# Side-chain replacements in an antibody against the BAZ1A bromodomain

The target is the bromodomain of human BAZ1A (UniProt Q9NRL2): GGVHELSAFEQLVVELVRHDDSWPFLKLVSKIQVPDYYDIIKKPIALNIIREKVNKCEYKLASEFIDDIELMFSNCFEYNPRNTSEAKAGTRLQAFFHIQAQKL

The starting binder is an antibody variable fragment: VH: QVQLVESGGGVVQPGRSLRLSCAASGFRFSSYGMHWVRQAPGKGLEWVAVIKSSGSNKYYADSVKGRFTISRDNSKNTLFLQMNSLRAEDTAVYYCARDSTGSWAPSDYYYGMDVWGQGTTVTVSS VL: QSVLTQPPSVSAAPGQKVTISCSGSSSNIGNNYVSWYQQLPGTAPKLLIYDNNYRPSGIPDRFSGSKSGTSTTLGITGLQTGDEADYYCNSRDSSGNHVVFGGGTKLTVL

Modelled complex:
Amino acid sequence: GGVHELSAFEQLVVELVRHDDSWPFLKLVSKIQVPDYYDIIKKPIALNIIREKVNKCEYKLASEFIDDIELMFSNCFEYNPRNTSEAKAGTRLQAFFHIQAQKL
Amino acid sequence: QVQLVESGGGVVQPGRSLRLSCAASGFRFSSYGMHWVRQAPGKGLEWVAVIKSSGSNKYYADSVKGRFTISRDNSKNTLFLQMNSLRAEDTAVYYCARDSTGSWAPSDYYYGMDVWGQGTTVTVSS
Amino acid sequence: QSVLTQPPSVSAAPGQKVTISCSGSSSNIGNNYVSWYQQLPGTAPKLLIYDNNYRPSGIPDRFSGSKSGTSTTLGITGLQTGDEADYYCNSRDSSGNHVVFGGGTKLTVL
Repeated sequence: GGVHELSAFEQLVVELVRHDDSWPFLKLVSKIQVPDYYDIIKKPIALNIIREKVNKCEYKLASEFIDDIELMFSNCFEYNPRNTSEAKAGTRLQAFFHIQAQKL
Repeated sequence: QVQLVESGGGVVQPGRSLRLSCAASGFRFSSYGMHWVRQAPGKGLEWVAVIKSSGSNKYYADSVKGRFTISRDNSKNTLFLQMNSLRAEDTAVYYCARDSTGSWAPSDYYYGMDVWGQGTTVTVSS
Repeated sequence: QSVLTQPPSVSAAPGQKVTISCSGSSSNIGNNYVSWYQQLPGTAPKLLIYDNNYRPSGIPDRFSGSKSGTSTTLGITGLQTGDEADYYCNSRDSSGNHVVFGGGTKLTVL
């Protein structure tokens, strides 16, 4: 994408990071804290990594950026049962993301 | 059909030991932290211990530290509380409870206890 | 004495509103999320409120939670005789025990 599209991606990532429900997604899940996570989740991703990819212009298409954000949520729902704090936070943050992504 | 069922309570003399069990069903036990909470007759709830989903992180109330050991067997969907050196003040109904703070949360986050068992009674008397 | 302080009892008539307060410190309520539990006579506790002000599925919206500073409040509107129970606030604590409960509040519906 162009300069305006990359600026929009950065602004959207900043809005996600500022959201109260971002806490499960800020950094990659700790293998020490969650030893089996990487046995189950094979494509880990987090907001800090997505933000770095935006800053390095690694997204060529908006769909690639959206796919990484959706992967982040999909990983959360795959690992965490629906009634957990992480899954509930993910549901709320994903709903917020869908609203913000309409502006792209 | 999410269910927790405690067992192993009974009447024991001071200084003796008991081991409580909590059988879990209807959910992925290995994804959740688990607590023991007790309630002495006519009294309020007192948190006893927590074990994180992997079994590696354990925390205890000061009143039981050094005497009680929380453990879990994820392959059998079972939580345990080993209670040694029992005292009269340990007399209570003991509940197991599911912590919906997933193992993914930062170490300082705590959600709460969304599923409780019906309790098992421990009476310590001479 | 409990680390989290609740009034020992409150009462109100059917249909009325009641609030139950819970006071703590920066090591617990001030810097951690709060949950609330209902314990009906002779039963296990039941989660009413998590993350300060959210309700689990199945909890009616006449139950509400709020948090300000080191204090939290459970609100119950449209009181029913079936609400007669003990109510406990609950939080993580970084200064001693990992998790703490308030001393409990007995709600009587008159």

Binder residues are marked HC (heavy chain) or LC (light chain), and numbering runs sequentially along each chain rather than by an antibody scheme. Residues with neither mark belong to the target.

The site comprises helical residues Y37, I40, C76, Y79, S85, E86, K88 and R92, and loop residues D21, W23, P24, V29, Q33, V34, D36, N80, P81, N83 and T84. All structures and effects described here are computed from modelled interfaces, not measured.

Each round modifies the parent, the best design so far. The first parent is the starting antibody, which cannot be placed reliably on the target.

## Round 1: HC S to R at 31, HC W to Y at 104, LC N to D at 97

These replacements add a positive charge to CDR-H1, shrink an aromatic ring in CDR-H3 and add a negative charge to CDR-L3. No contacts can be assigned to the old residues.

The variant fares as poorly as the parent in the prediction. Its placement is still uncertain, and it is dropped.

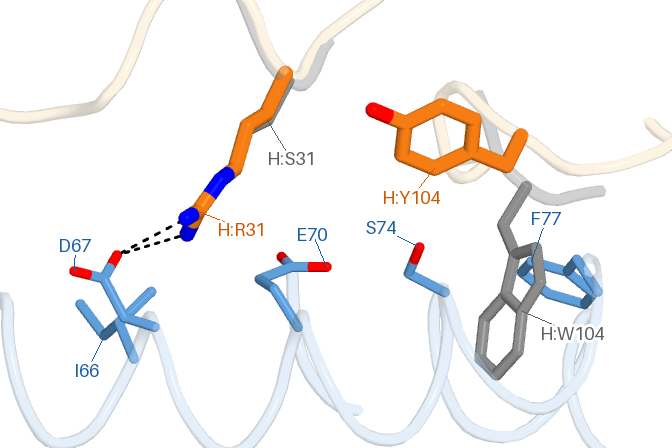
HC W to Y at 104 and HC S to R at 31 near target I66, D67, E70, S74 and F77, with the parent overlaid on the new pose, old side chains gray, new ones orange and target residues blue. In every panel, a dashed line is a polar contact in that particular model; a bond that most other predictions lack is treated as absent in the text.

## Round 2: HC S to R at 31, HC W to Y at 104, LC S to E at 57

The same HC pair now accompanies an acid in CDR-L2, where LC S57 likewise has no defined partner.

Computed binding stays equally poor. No dependable binding mode emerges, so the parent stands.

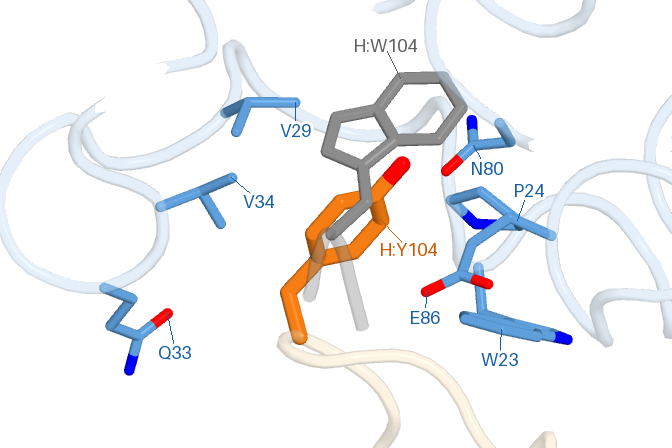
HC W to Y at 104 among target W23, P24, V29, Q33, V34, N80 and E86.

## Round 3: HC W to Y at 104, LC P to E at 56, LC S to E at 57

Here the CDR-H3 tyrosine comes with adjacent glutamates in CDR-L2, replacing a proline and a serine whose contacts are unknown.

The design comes out neither ahead nor behind in the prediction. It too lacks a settled position and is set aside.

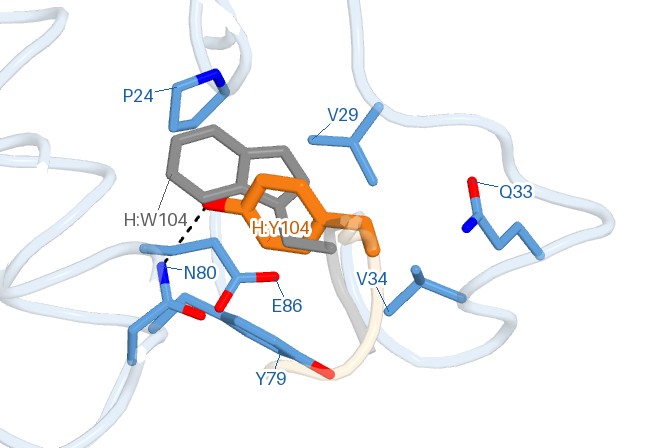
HC W to Y at 104 with target P24, V29, Q33, V34, Y79, N80 and E86.

## Round 4: HC R to T at 28, HC W to Y at 104, LC S to E at 57

Alongside two familiar replacements, a short, neutral threonine replaces HC R28, a long, charged CDR-H1 residue with no assignable contacts.

This is as poor a predicted binder as the parent. Its orientation remains unresolved, and nothing is carried forward.

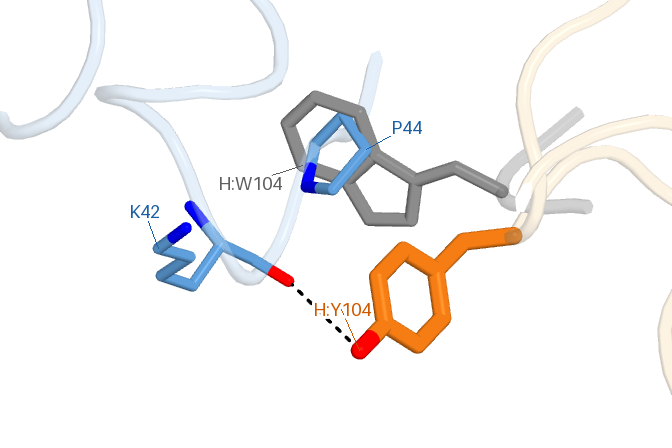
HC W to Y at 104 near target K42 and P44, with the parent overlaid on the new pose.

## Round 5: HC R to T at 28, S to R at 31 and W to Y at 104; LC P to E at 56 and S to E at 57

Five replacements from earlier rounds are combined in the still unplaced starting antibody.

Computed binding goes up sharply, and this design becomes the parent. HC Y104 nestles against P24, V29, V34, Y37, Y79, N80 and E86, hydrogen bonding to N80 and, through its backbone, to E86. Tyrosine suits such a pocket because it offers a ring to the nonpolar walls and a hydroxyl to a polar partner.

HC R31 forms a salt bridge with D36, lies against Y79 and hydrogen bonds to that residue's backbone. LC E56 pairs with K88 and LC E57 with R82, while HC T28 has no lasting contact.

No single replacement earns the credit, and HC Y104 is present in every earlier variant. HC R31 and LC E56 occur together for the first time, so charge pairs at separate points may cooperate to hold the tyrosine in place.

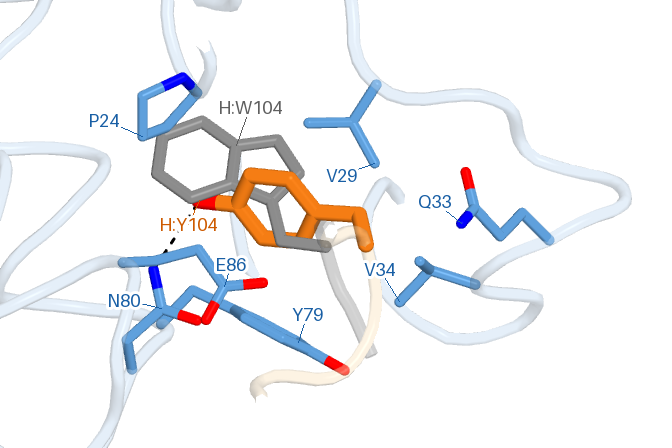
HC W to Y at 104 amid target P24, V29, Q33, V34, Y79, N80 and E86.

## Round 6: LC Y to E at position 50

The framework residue LC Y50 rests against K88 and hydrogen bonds to R92. Glutamate offers these basic residues an opposite charge but removes the ring.

The replacement is predicted to be very harmful and is rejected. The antibody no longer has a reliable placement, which suggests that charge cannot substitute for the ring's packing and reach.

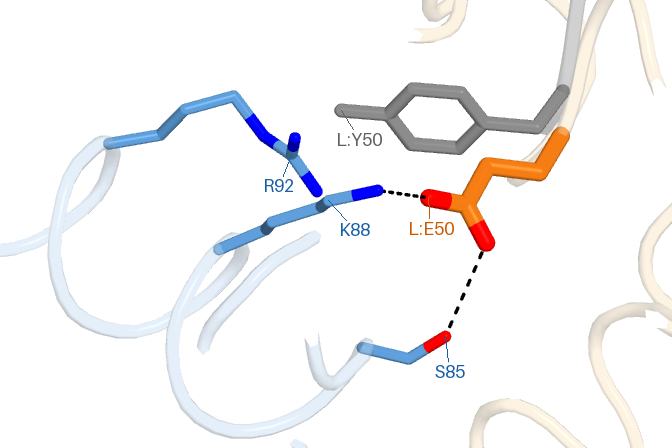
LC Y to E at 50 beside target S85, K88 and R92.

## Round 7: HC Y to K at 104, HC Y to Q at 109

Two CDR-H3 rings give way to flexible polar side chains. In the parent, HC Y104 fills the pocket around N80 and HC Y109 leans on S85.

The variant comes out far behind in the prediction, without a defined binding mode, and is discarded. Putting a lysine's charge in a largely nonpolar pocket is a likely cause, although the two replacements are not tested separately.

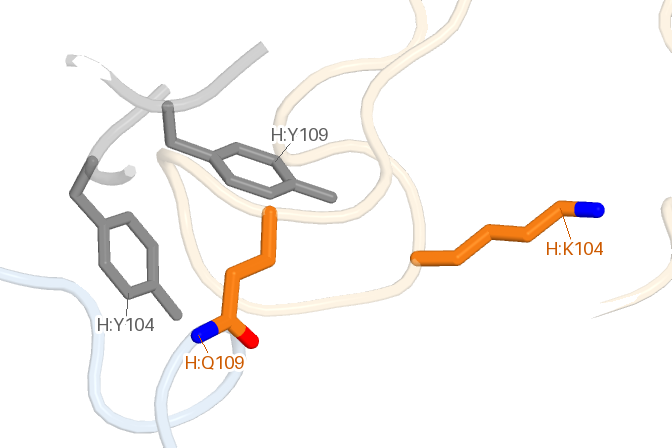
HC Y to K at 104 and HC Y to Q at 109, with the parent overlaid on the new pose and no target residue near enough to draw.

## Round 8: HC K to R at 52, LC N to K at 32

One replacement conserves a positive charge in CDR-H2, and the other adds one to CDR-L1. Neither old residue consistently touches the target.

The result is a better predicted binder and becomes the parent. The new residues make no persistent contact either, so contacts do not explain the gain or show which replacement matters.

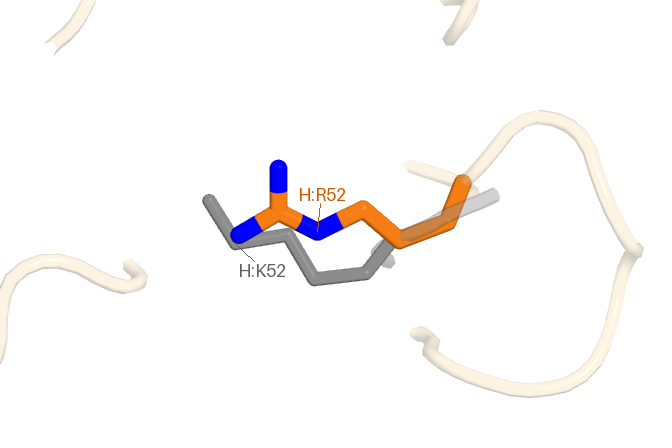
HC K to R at 52, with no target residue within drawing range.

## Round 9: HC T to I at 28, HC V to Y at 115

HC T28 in CDR-H1 becomes more hydrophobic, and HC V115 at the base of CDR-H3 becomes aromatic. Neither has a regular partner on the target.

The pair is predicted to be harmless but of no clear benefit, and the parent is retained. Both new side chains also stay out of steady contact, probably the reason they are tolerated.

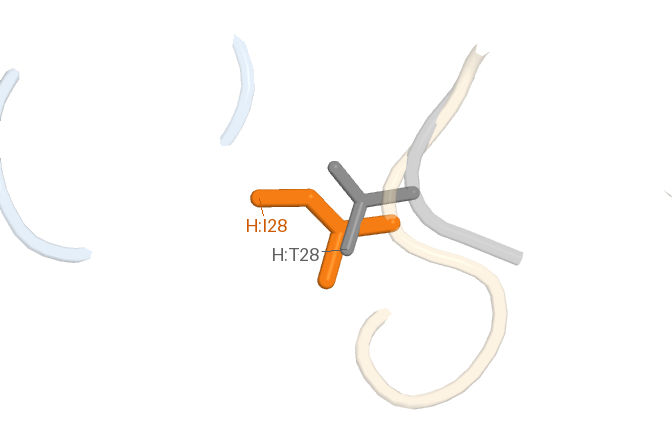
HC T to I at 28, with no target residue close enough to show.

## Round 10: HC S to N at position 100

HC S100 in CDR-H3 hydrogen bonds to the backbone of N83, and its own backbone bonds to that of S85. Asparagine is also polar, but larger.

Computed binding goes down steeply, and the parent stays. With the variant's placement uncertain, a plausible inference is that the amide does not fit where the two backbones approach so closely.

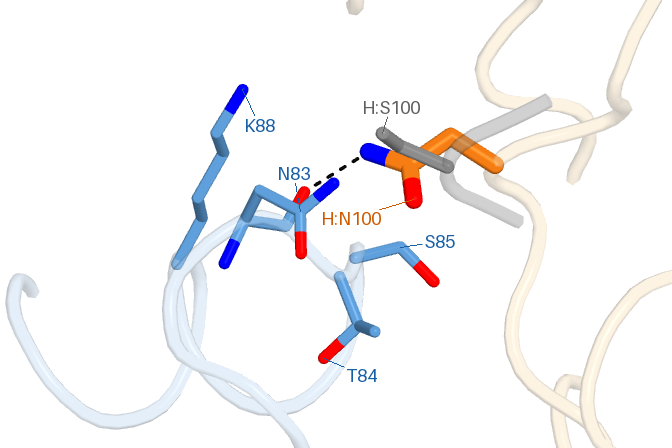
HC S to N at 100 beside target N83, T84, S85 and K88.

## Round 11: HC D to R at 108, LC N to K at 53, LC N to D at 97

This round reverses a charge in CDR-H3, adds a base to CDR-L2 and adds an acid to CDR-L3. None of the old residues holds a target contact.

Computed binding is about level, so the parent is kept. The new residues also lack steady partners, but contacts shift elsewhere. HC Y109 moves from S85 to W23, HC Y111 leaves S85 to lie against T84 and hydrogen bond to N83, and HC G102 loses its backbone bond to S85. These gains and losses may cancel.

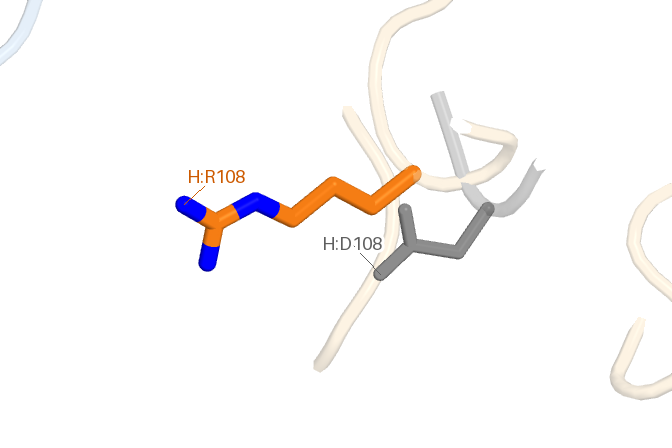
HC D to R at 108, with no target residue near enough to appear.

## Round 12: HC R to H at position 98

HC R98, at the start of CDR-H3, only grazes N83. Histidine is shorter and mostly uncharged at neutral pH.

The variant is a far poorer predicted binder, cannot be positioned with confidence and is dropped. So slight a contact hardly explains the loss. The arginine may instead support the shape of CDR-H3, as arginines at this loop's base often do.

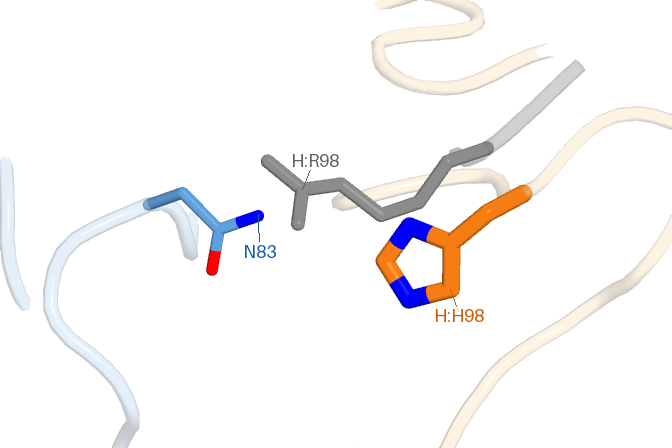
HC R to H at 98 near target N83.

## Round 13: LC N to K at position 53

This CDR-L2 replacement from round 11 is now made alone. LC N53 has no stable contact with the target.

The design comes out ahead in the prediction and becomes the parent. LC K53 gains no steady partner, so its effect is presumably indirect, through electrostatics or loop conformation. Its companions in round 11 apparently mask the benefit.

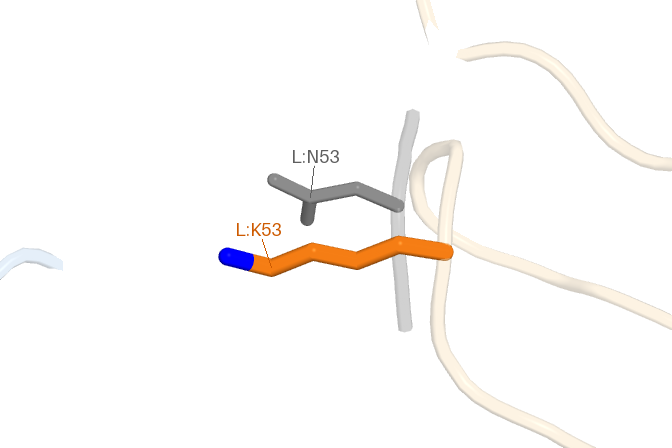
LC N to K at 53, with no target residue in drawing range.

## Round 14: HC S to T at 100, LC Y to E at 54

Threonine adds a methyl group at HC S100, which bonds to the backbones of N83 and S85. Glutamate replaces LC Y54, a CDR-L2 ring lying against R92.

Together the replacements are predicted to be harmful, and they are not kept. HC T100 retains the S85 bond but loses the one to N83, while LC E54 forms a salt bridge with R92. LC D51 also pairs with R92, and LC Y50 switches its hydrogen bond from R92 to K88. HC Y111 loses its bond to K88, and HC Y109 shifts from S85 to W23.

Either replacement could be responsible. Crowding at HC position 100 would agree with round 10, and an unfavorable trade of ring for charge would echo round 6.

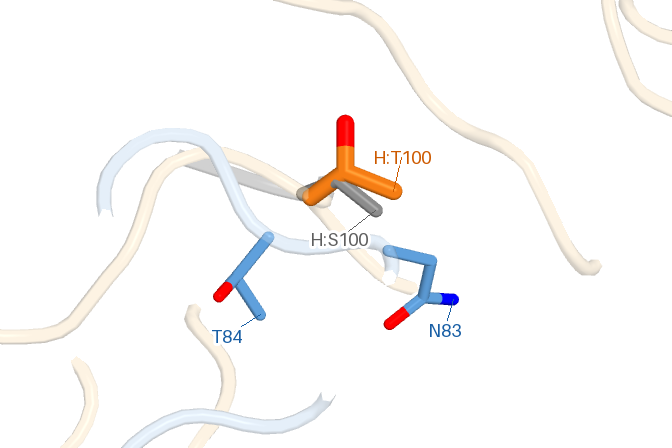
HC S to T at 100 beside target N83 and T84.

## The final design and what the target wants

The best design overall comes from round 13: VH: QVQLVESGGGVVQPGRSLRLSCAASGFTFSRYGMHWVRQAPGKGLEWVAVIRSSGSNKYYADSVKGRFTISRDNSKNTLFLQMNSLRAEDTAVYYCARDSTGSYAPSDYYYGMDVWGQGTTVTVSS VL: QSVLTQPPSVSAAPGQKVTISCSGSSSNIGNKYVSWYQQLPGTAPKLLIYDNKYREEGIPDRFSGSKSGTSTTLGITGLQTGDEADYYCNSRDSSGNHVVFGGGTKLTVL

It carries the five replacements of round 5, both from round 8, and LC N to K at position 53. It is a far better predicted binder than the start, though its modelled interface is only moderately certain.

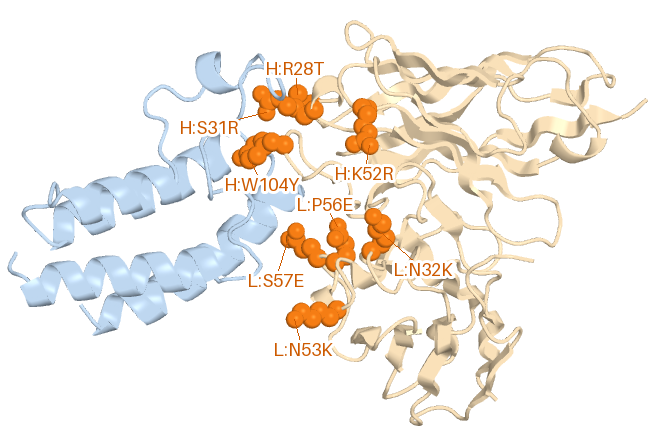
The whole final complex, with the target pale blue, the binder pale orange and side chains that differ from the start as orange spheres.

The predictions favor an interface centered on CDR-H3, with tyrosine at HC 104 packing among P24, V29, V34 and Y79 and bonding to N80. The backbone from HC G102 to HC A105 hydrogen bonds to E86, while HC A105 and HC P106 cover W23. A small serine is preferred at HC 100, joining HC Y32 and HC D114 in bonding to N83.

Around this core, the models favor both complementary charges and aromatic rings. HC R31 pairs with D36 and LC E56 with K88, whereas the bridge from LC E57 to R82 does not persist in the final design. LC Y50, LC Y54 and HC Y111 lie along the K88 and R92 patch. Residues with little or no contact also count: the predictions prefer HC R98, LC K53 and, as a pair, HC R52 and LC K32.

The same predictions argue against enlarging HC S100, replacing HC R98 with histidine, or exchanging interface tyrosines for charged or flexible polar residues, even beside an opposite charge.